Mutations in an antibody Fv against a Methylobacterium helix-hairpin-helix protein

The binder covered a patch of helices and loops where arginine and lysine side chains lay beside an exposed phenylalanine and alanine. This surface belonged to the helix-hairpin-helix DNA-binding motif class 1 domain-containing protein from Methylobacterium. All structures and binding outcomes were computed, not measured.

Target sequence: MASASTAAEPAASGTSIDLNTASVEELNALGAGMIGRRIIAFRPYASPEDLVNRRVLKRSDFEVIKTAITVR

Starting Fv: VH: QVQLQESGPGLVKPSETLSVTCTVSGGSISSGSVYWGWIRQPPGKGLEWIGSILGSGTPHYNPSLKSRVTISVDTSKNQFSLKLSSVTAADTAVYYCARDIRDDDDDDDDSPAGVFEHWGQGTLVTVSS VL: DIQMTQSPSTLSASVGDSVTITCRASQSVDDLLAWYQQKPGKAPKLLIYKASTLQSGVPSRFSGSGSGTEFTLTISSLQPDDFATYYCQQVWILPFTFGQGTKLEIK

The predicted pose of the binder on its target:
């Protein structure tokens, strides 16, 4: 039991959602409300900061999700 | 103060390409975060968003026109342009260029993309044989 | 696409009246709704954005309210300069769409 170490999958805290490919459901689950359709409508993104710089989201909503998102 | 002015031929033959250019003065279009839009209005009718483009060149088009529309930026001339191919009489309209509301004014900068604050005077393009 | 439906299509009123124009969205647009005024031969002029935020330089007799699918523009104490056509616009998702317009005429 102790010697059967599961290769540590990164904790869920290390998971990032790609703004350019994520589903509407994944985006809506980020904690900033029903933002998925809006995010998809303004694709593509060059960086996560595009969400606020292009005013796709309010800064307050971006602050909620910024550690959980990426642009690949 | 930003100012926008549309220019182009006022008459286009059916099946040809409509082309309008917007010249921007009093500000730069090279910012990658500000949208520049094209909106049209058939005489006596309402407004239709054609598409918008970032100063960096990324466009978004109305799906109803997507197969026929191209919007482009020329940062060296501080201009952005609309081309609409295969036109018919239904494309006769006043064509407006516009800039969306800026987000770098003050503390209250949650203004959403797509709200158009600065508009050109519009140019009528007639599609006729 | 989100359809925006304005009512009424035409409204007659007198100087000094208060009027209300409504705009209904076919699905929620949160508060991402703008109002424009347009006079014949002129470009639209932004009045209100985010449903209720008054654009700089617009008289305070203009006000907006609503969220989701139901929105109103109210013009109190009408002035001669207010007789124009009014459009709502949703900016929640692409394509951005406008209402069909409300023409406000002098009685």
């Amino acid at each position: 039991m102790a010697s059967a170490s599961t290769a540590a999958e990164p904790a869920a805290s290390g998971t990032s959602i790609d703004l350019n490919t994520a589903s509407v459901e994944e985006l809506n689950a980020l904690g900033a409300g029903m933002i998925g359709r809006r995010i998809i409508a303004f694709r593509p993104y060059a960086s996560p900061e595009d969400l606020v710089n292009r005013r796709v989201l309010k800064r307050s909503d971006f602050e909620v999700i910024k550690t959980a998102i990426t642009v690949r | 103060q930003v100012q926008l002015q549309e220019s182009g031929p006022g008459l286009v033959k059916p099946s040809e390409t409509l082309s309008v250019t917007c010249t921007v003065s009093g500000g730069s279009i090279s910012s990658g975060s500000v949208y520049w839009g094209w909106i049209r209005q058939p005489p006596g009718k309402g407004l239709e968003w054609i598409g918008s483009i970032l100063g960096s060149g990324t466009p978004h088009y109305n799906p109803s026109l997507k197969s026929r529309v191209t919007i482009s930026v020329d940062t060296s001339k501080n201009q952005f342009s609309l081309k609409l191919s295969s036109v018919t009489a239904a494309d006769t309209a006043v064509y407006y260029c516009a800039r969306d509301i800026r987000d770098d004014d003050d503390d209250d900068d949650d203004s959403p993309a797509g709200v158009f604050e600065h508009w050109g005077q519009g140019t009528l393009v007639t599609v006729s044989s | 696409d989100i359809q925006m439906t304005q009512s009424p299509s035409t409204l007659s009123a007198s100087v000094g009246d208060s009027v209300t124009i409504t705009c209904r969205a076919s699905q929620s647009v949160d508060d991402l709704l703008a109002w424009y005024q347009q006079k014949p031969g002129k470009a639209p002029k932004l009045l209100i954005y985010k449903a209720s935020t008054l654009q700089s330089g617009v008289p305070s007799r203009f006000s907006g309210s609503g969220s989701g699918t139901e929105f109103t523009l109210t013009i109190s104490s009408l002035q001669p300069d207010d007789f124009a056509t009014y459009y709502c616009q949703q900016v929640w998702i692409l394509p951005f769409t406008f209402g069909q317009g409300t023409k406000l005429e002098i009685k």

Binder residues carry H: (heavy chain) or L: (light chain), and target residues have no prefix. Numbering is sequential along each chain.

Mutant 1. The predicted affinity class for H:A113E was severely compromised. In the starting design, this CDR-H3 alanine lay against F42 and R55 and shared a backbone hydrogen bond with R55. The mutant could not be placed reliably. Glutamate may have been too long or too polar for this spot, despite the nearby positive charge.

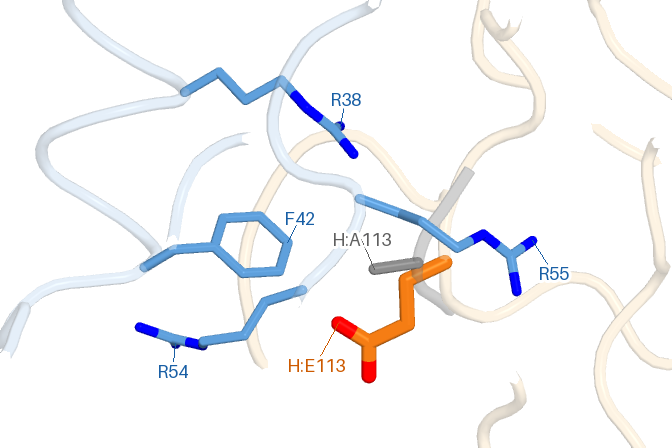
H:A113E near R38, F42, R54 and R55, with the old side chain gray, the new one orange and target residues blue. Each close-up shows one of several predicted models, with close polar atoms joined by dashes; only those that persist from model to model count as bonds in the text.

Mutant 2. With H:D110Y installed, the Fv was predicted to be a superior binder. The CDR-H3 aspartate had touched only K58, whereas tyrosine spread across R55, L57 and K58. Its ring probably suited the leucine and the hydrocarbon stems of the basic residues. This mutant became the current lead.

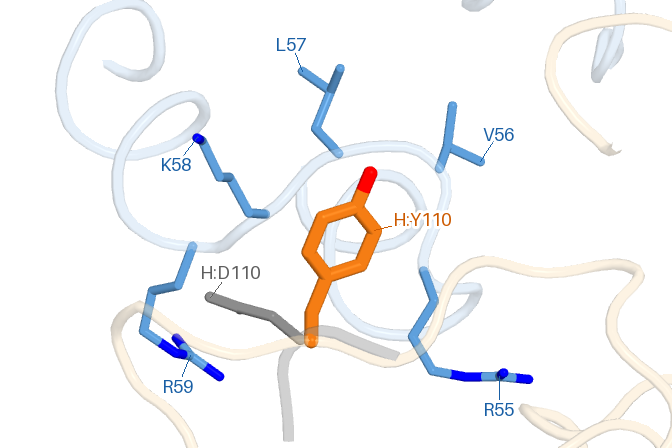
H:D110Y beside the target stretch from R55 to R59.

Mutant 3. Assessed together, H:Y35N and H:D100E underperformed the current lead in the prediction. Glutamate preserved the CDR-H3 salt bridge to R55, but asparagine in CDR-H1 lost the tyrosine's hydrogen bond and packing with R54. Other heavy-chain contacts with N53, R54 and F42 also disappeared. The missing ring seemed the likelier cause, though neither mutation was tested alone.

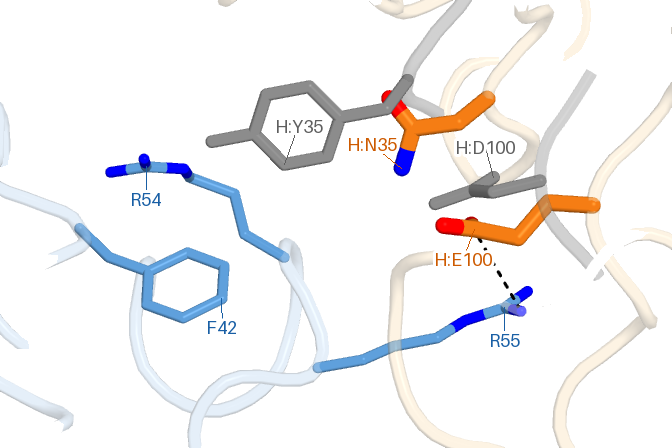
H:Y35N and H:D100E with F42, R54 and R55.

Mutant 4. According to the model, L:I93S with L:L94T likely diminished binding sharply. In CDR-L3, the isoleucine had rested against R37 and A41, and the leucine against A41. With small polar side chains at both positions, no trustworthy binding arrangement emerged, which suggested that this helix needed nonpolar cover.

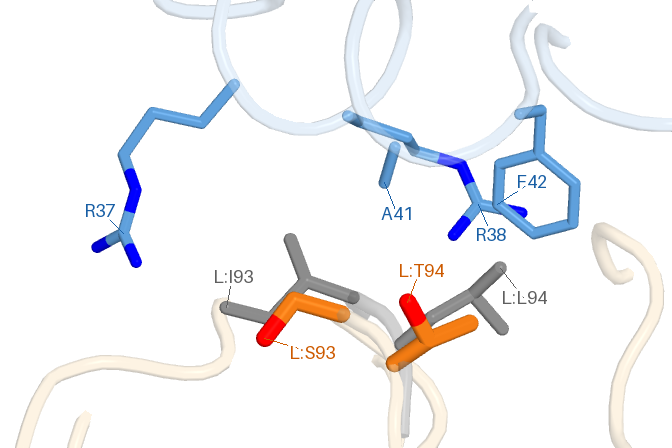
L:I93S and L:L94T laid onto the earlier design's pose, near R37, R38, A41 and F42.

Mutant 5. The computed affinity class for H:A113P was essentially unaltered. Proline kept the contact with F42 and added packing against R55, but the backbone hydrogen bond to R55 was lost, consistent with proline's lack of an amide hydrogen. Gains and losses may have cancelled, and the current lead kept its alanine.

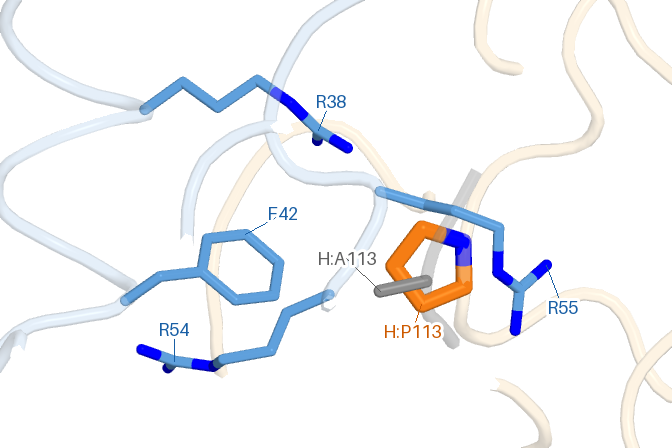
H:A113P among R38, F42, R54 and R55.

Mutant 6. Carrying H:D107Y and H:Y110E, the Fv was modelled as a far inferior binder. Position H:107 made no lasting contact either way. Glutamate at H:110 only grazed K58, giving up the tyrosine's broad footprint, and H:A113 lost its backbone bond to R55. Complementary charge apparently could not replace that packing, although H:D107Y may have shared the blame.

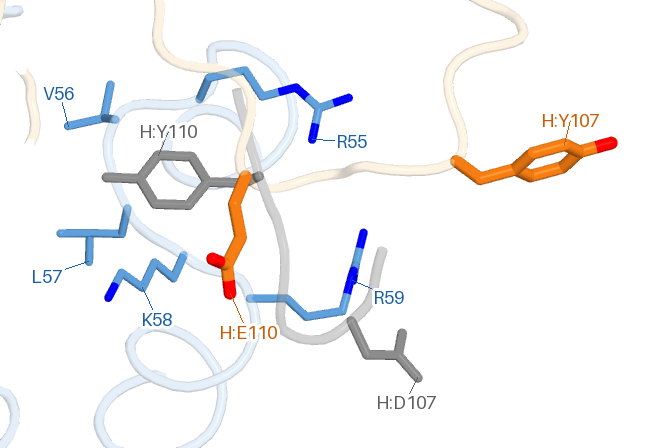
H:D107Y and H:Y110E with target residues R55 through R59.

Mutant 7. When H:Y110T was assessed, its predicted binding fell short of the current lead's. Threonine merely brushed R55 and reached neither L57 nor K58. It retained a hydroxyl, but was probably too short to cover the loop.

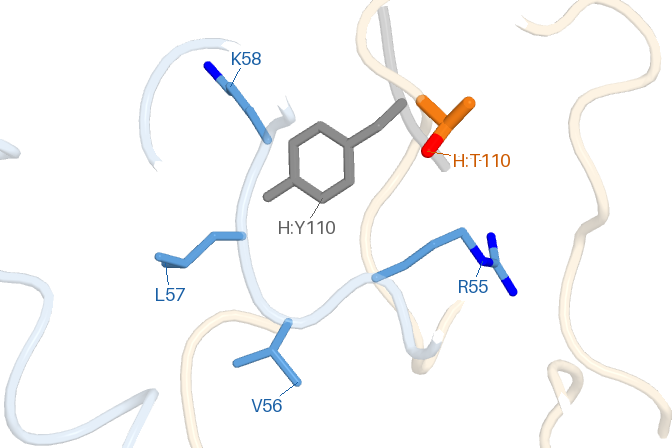
H:Y110T alongside R55, V56, L57 and K58.

Mutant 8. The model indicated that H:S33L with H:D100W likely weakened binding greatly. Leucine in CDR-H1 touched N53 as serine had. Tryptophan lay against R55 but could not form the aspartate's salt bridge. Losing that charge pair was a plausible cause, though added bulk at either site could have contributed.

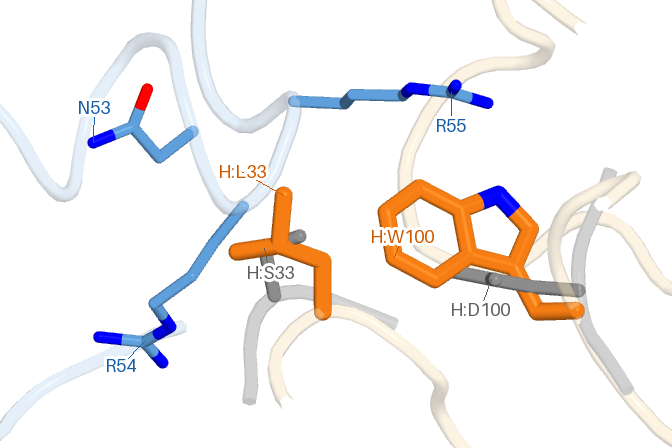
H:S33L and H:D100W near N53, R54 and R55.

Mutant 9. Predicted affinity for L:I93W was heavily compromised. Isoleucine had contacted both R37 and A41, while tryptophan met only R37, and L:Q27 lost its hydrogen bond to that arginine. The indole was probably too large to settle against the helix.

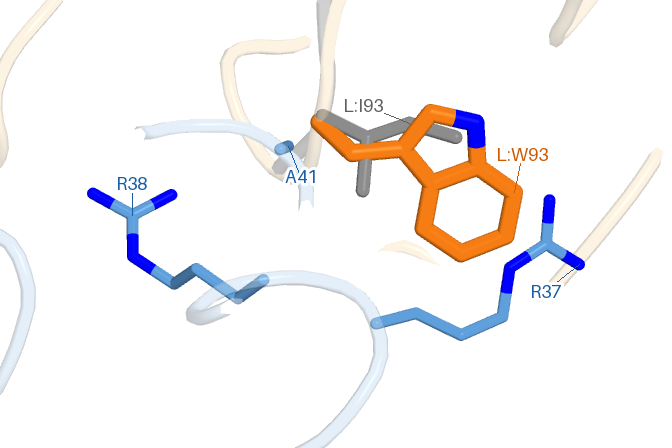
L:I93W with R37, R38 and A41.

Mutant 10. With H:T58V in place, the Fv was expected to be an equivalent binder. This CDR-H2 threonine had only skimmed P44, and valine had no consistent partner, as befitted a peripheral position. H:S33 gained a backbone hydrogen bond to R55 without evident benefit, and the mutation was not kept.

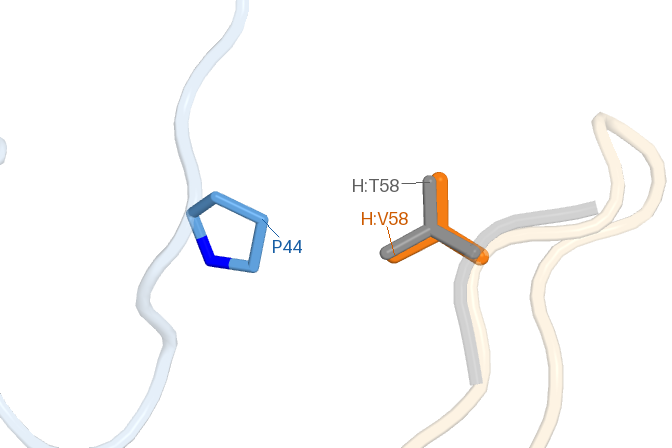
H:T58V near P44.

Mutant 11. On assessment, H:Y110K trailed the current lead in computed binding. Lysine still lay against R55 but lost L57 and K58. A flexible, positive side chain was presumably a poor substitute for a ring on this basic loop.

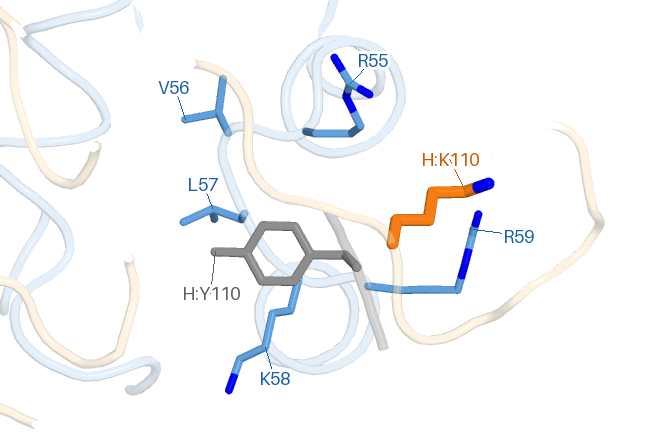
H:Y110K beside R55, V56, L57, K58 and R59.

Mutant 12. By the model's account, L:V29I with L:I93S likely reduced binding by a wide margin. Neither residue at L:29 in CDR-L1 held a target contact. Serine at L:93 lost R37 and scarcely reached A41. This again suggested a need for nonpolar packing there, although an indirect effect of L:V29I was not excluded.

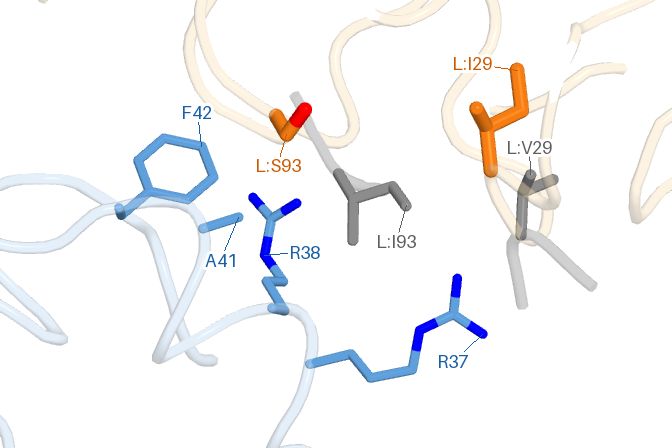
L:V29I and L:I93S with R37, R38, A41 and F42.

Mutant 13. The predicted affinity class for H:H60D with L:I93V was improved. The CDR-H2 histidine had touched F42 and hydrogen-bonded to R54, while aspartate formed a salt bridge with R54. Valine kept A41 but lost R37. Nearby, H:Y35 shifted its hydrogen bond to the R54 backbone, and H:S33 traded its N53 contact for a backbone bond to R55. The charge pair offered a plausible explanation, but the mutations were not separated. Both entered the current lead.

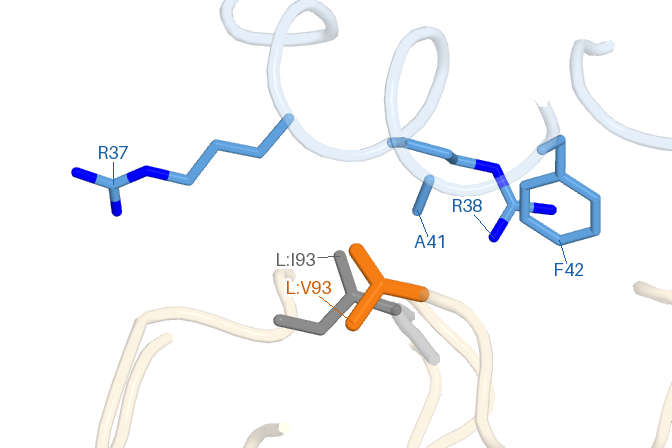
L:I93V near R37, R38, A41 and F42.

Mutant 14. With L:W92M installed, the Fv was predicted to be an inferior binder. Methionine preserved this CDR-L3 position's packing and backbone hydrogen bond with R38 and also reached R37, while L:S28 and L:L32 gained contacts. The contacts therefore did not explain the decline.

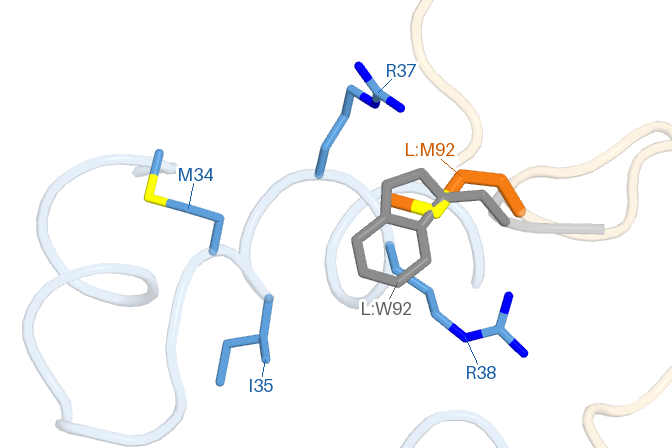
L:W92M with M34, I35, R37 and R38.

Mutant 15. Assessed in the new background, H:A113P outperformed the current lead in predicted binding. Here alanine had made only glancing contact with R54 and R55. Proline nestled against F42 and R55, and H:Y110 regained contact with R55. Unlike in mutant 5, there was no backbone hydrogen bond to forfeit, which may explain the difference. Proline was carried forward.

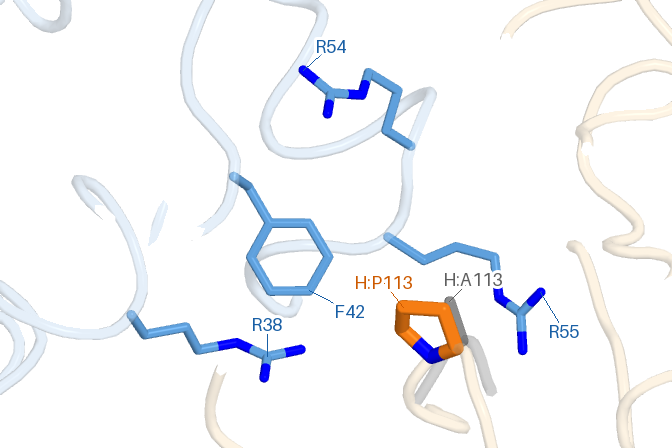
H:A113P beside R38, F42, R54 and R55.

Mutant 16. From what the model said, H:I101L likely had no appreciable effect on binding. The CDR-H3 isoleucine had made no stable contact, and leucine added only a backbone hydrogen bond to R55. Neither side chain appeared to engage the target, and the current lead stood.

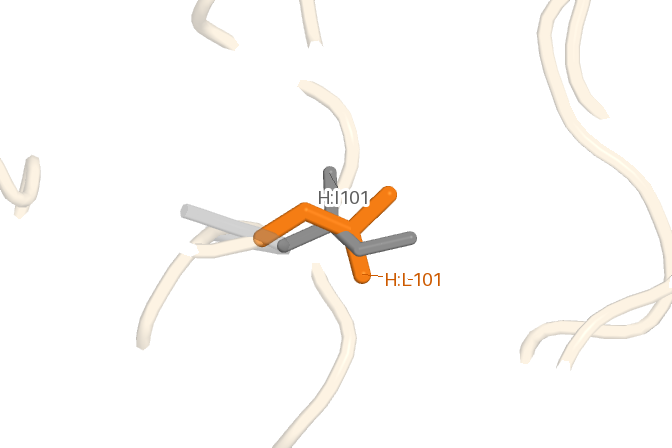
H:I101L, with no target residue close enough to be drawn.

Mutant 17. Modelled affinity for H:G57E with H:D60E was about unaltered. Position H:57 in CDR-H2 stayed clear of the target, and glutamate at H:60 maintained the salt bridge to R54. Either acid seemed able to serve there. Neither mutation was retained.

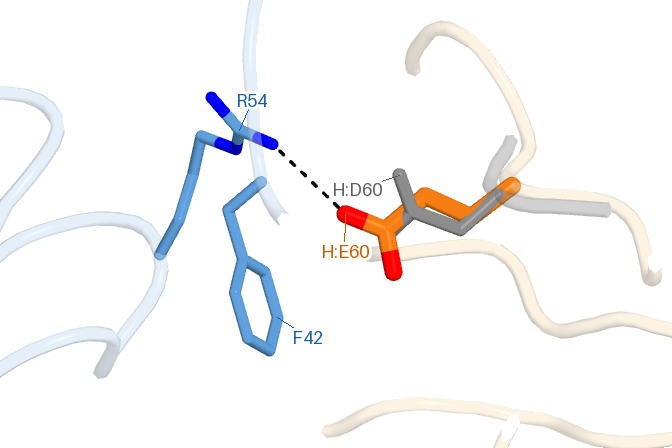
H:D60E with F42 and R54.

Mutant 18. Bearing H:S33W and L:L94M, the Fv was computed to be a poorer binder. Tryptophan kept the backbone bond to R55 and added packing against N53 and R54, while methionine touched F42 as leucine had. However, H:P112 lost its backbone bond to R55, and the H:Y35 hydrogen bond to R54 moved off that residue's backbone. Bulk may have disturbed the fit around this loop, but neither mutation was isolated.

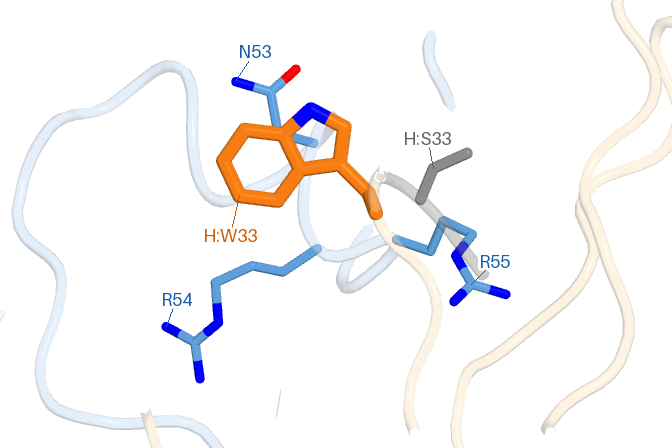
H:S33W beside N53, R54 and R55.

The best design overall was mutant 15, which carried H:H60D, H:D110Y, H:A113P and L:I93V. It was predicted to bind far better than the starting Fv, with a confidently modelled interface.

Final Fv: VH: QVQLQESGPGLVKPSETLSVTCTVSGGSISSGSVYWGWIRQPPGKGLEWIGSILGSGTPDYNPSLKSRVTISVDTSKNQFSLKLSSVTAADTAVYYCARDIRDDDDDDDYSPPGVFEHWGQGTLVTVSS VL: DIQMTQSPSTLSASVGDSVTITCRASQSVDDLLAWYQQKPGKAPKLLIYKASTLQSGVPSRFSGSGSGTEFTLTISSLQPDDFATYYCQQVWVLPFTFGQGTKLEIK

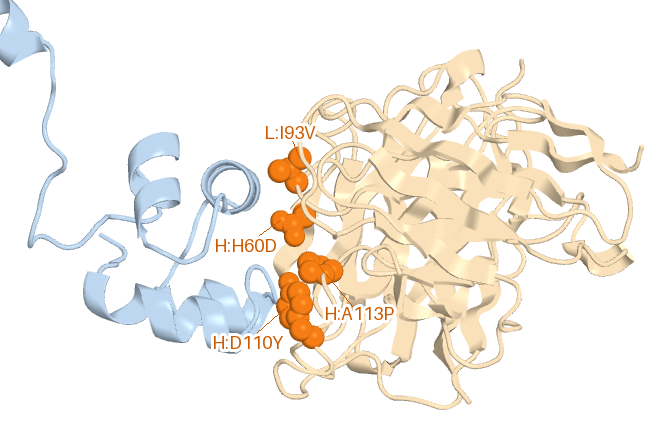
The final complex, with the target pale blue, the binder pale orange and side chains that differ from the start as orange spheres.

The predictions favored acids placed where they could pair with particular arginines: aspartate or glutamate at H:60 for R54, and an acid at H:100 for R55. Elsewhere on that stretch they favored rings, with H:Y35 against R54 and H:Y110 across R55, L57 and K58. Backbone hydrogen bonds from H:S33, H:S111 and H:P112 further held R55. Proline at H:113 fitted against F42 and R55, though it helped only once H:H60D and L:I93V were present.

On the helix spanning R37 to F42, the predictions favored tryptophan at L:92 against R38, a medium-sized branched nonpolar residue at L:93, and L:L94 and L:F96 over F42. They disfavored glutamate at H:113, short or charged residues at H:110, methionine at L:92 and tryptophan at L:93. Paired mutants also argued, less directly, against small polar residues at L:93, L:94 and H:35, and against bulk at H:33 and H:100. On this basic surface, neither extra negative charge nor extra contacts alone ensured better predicted binding.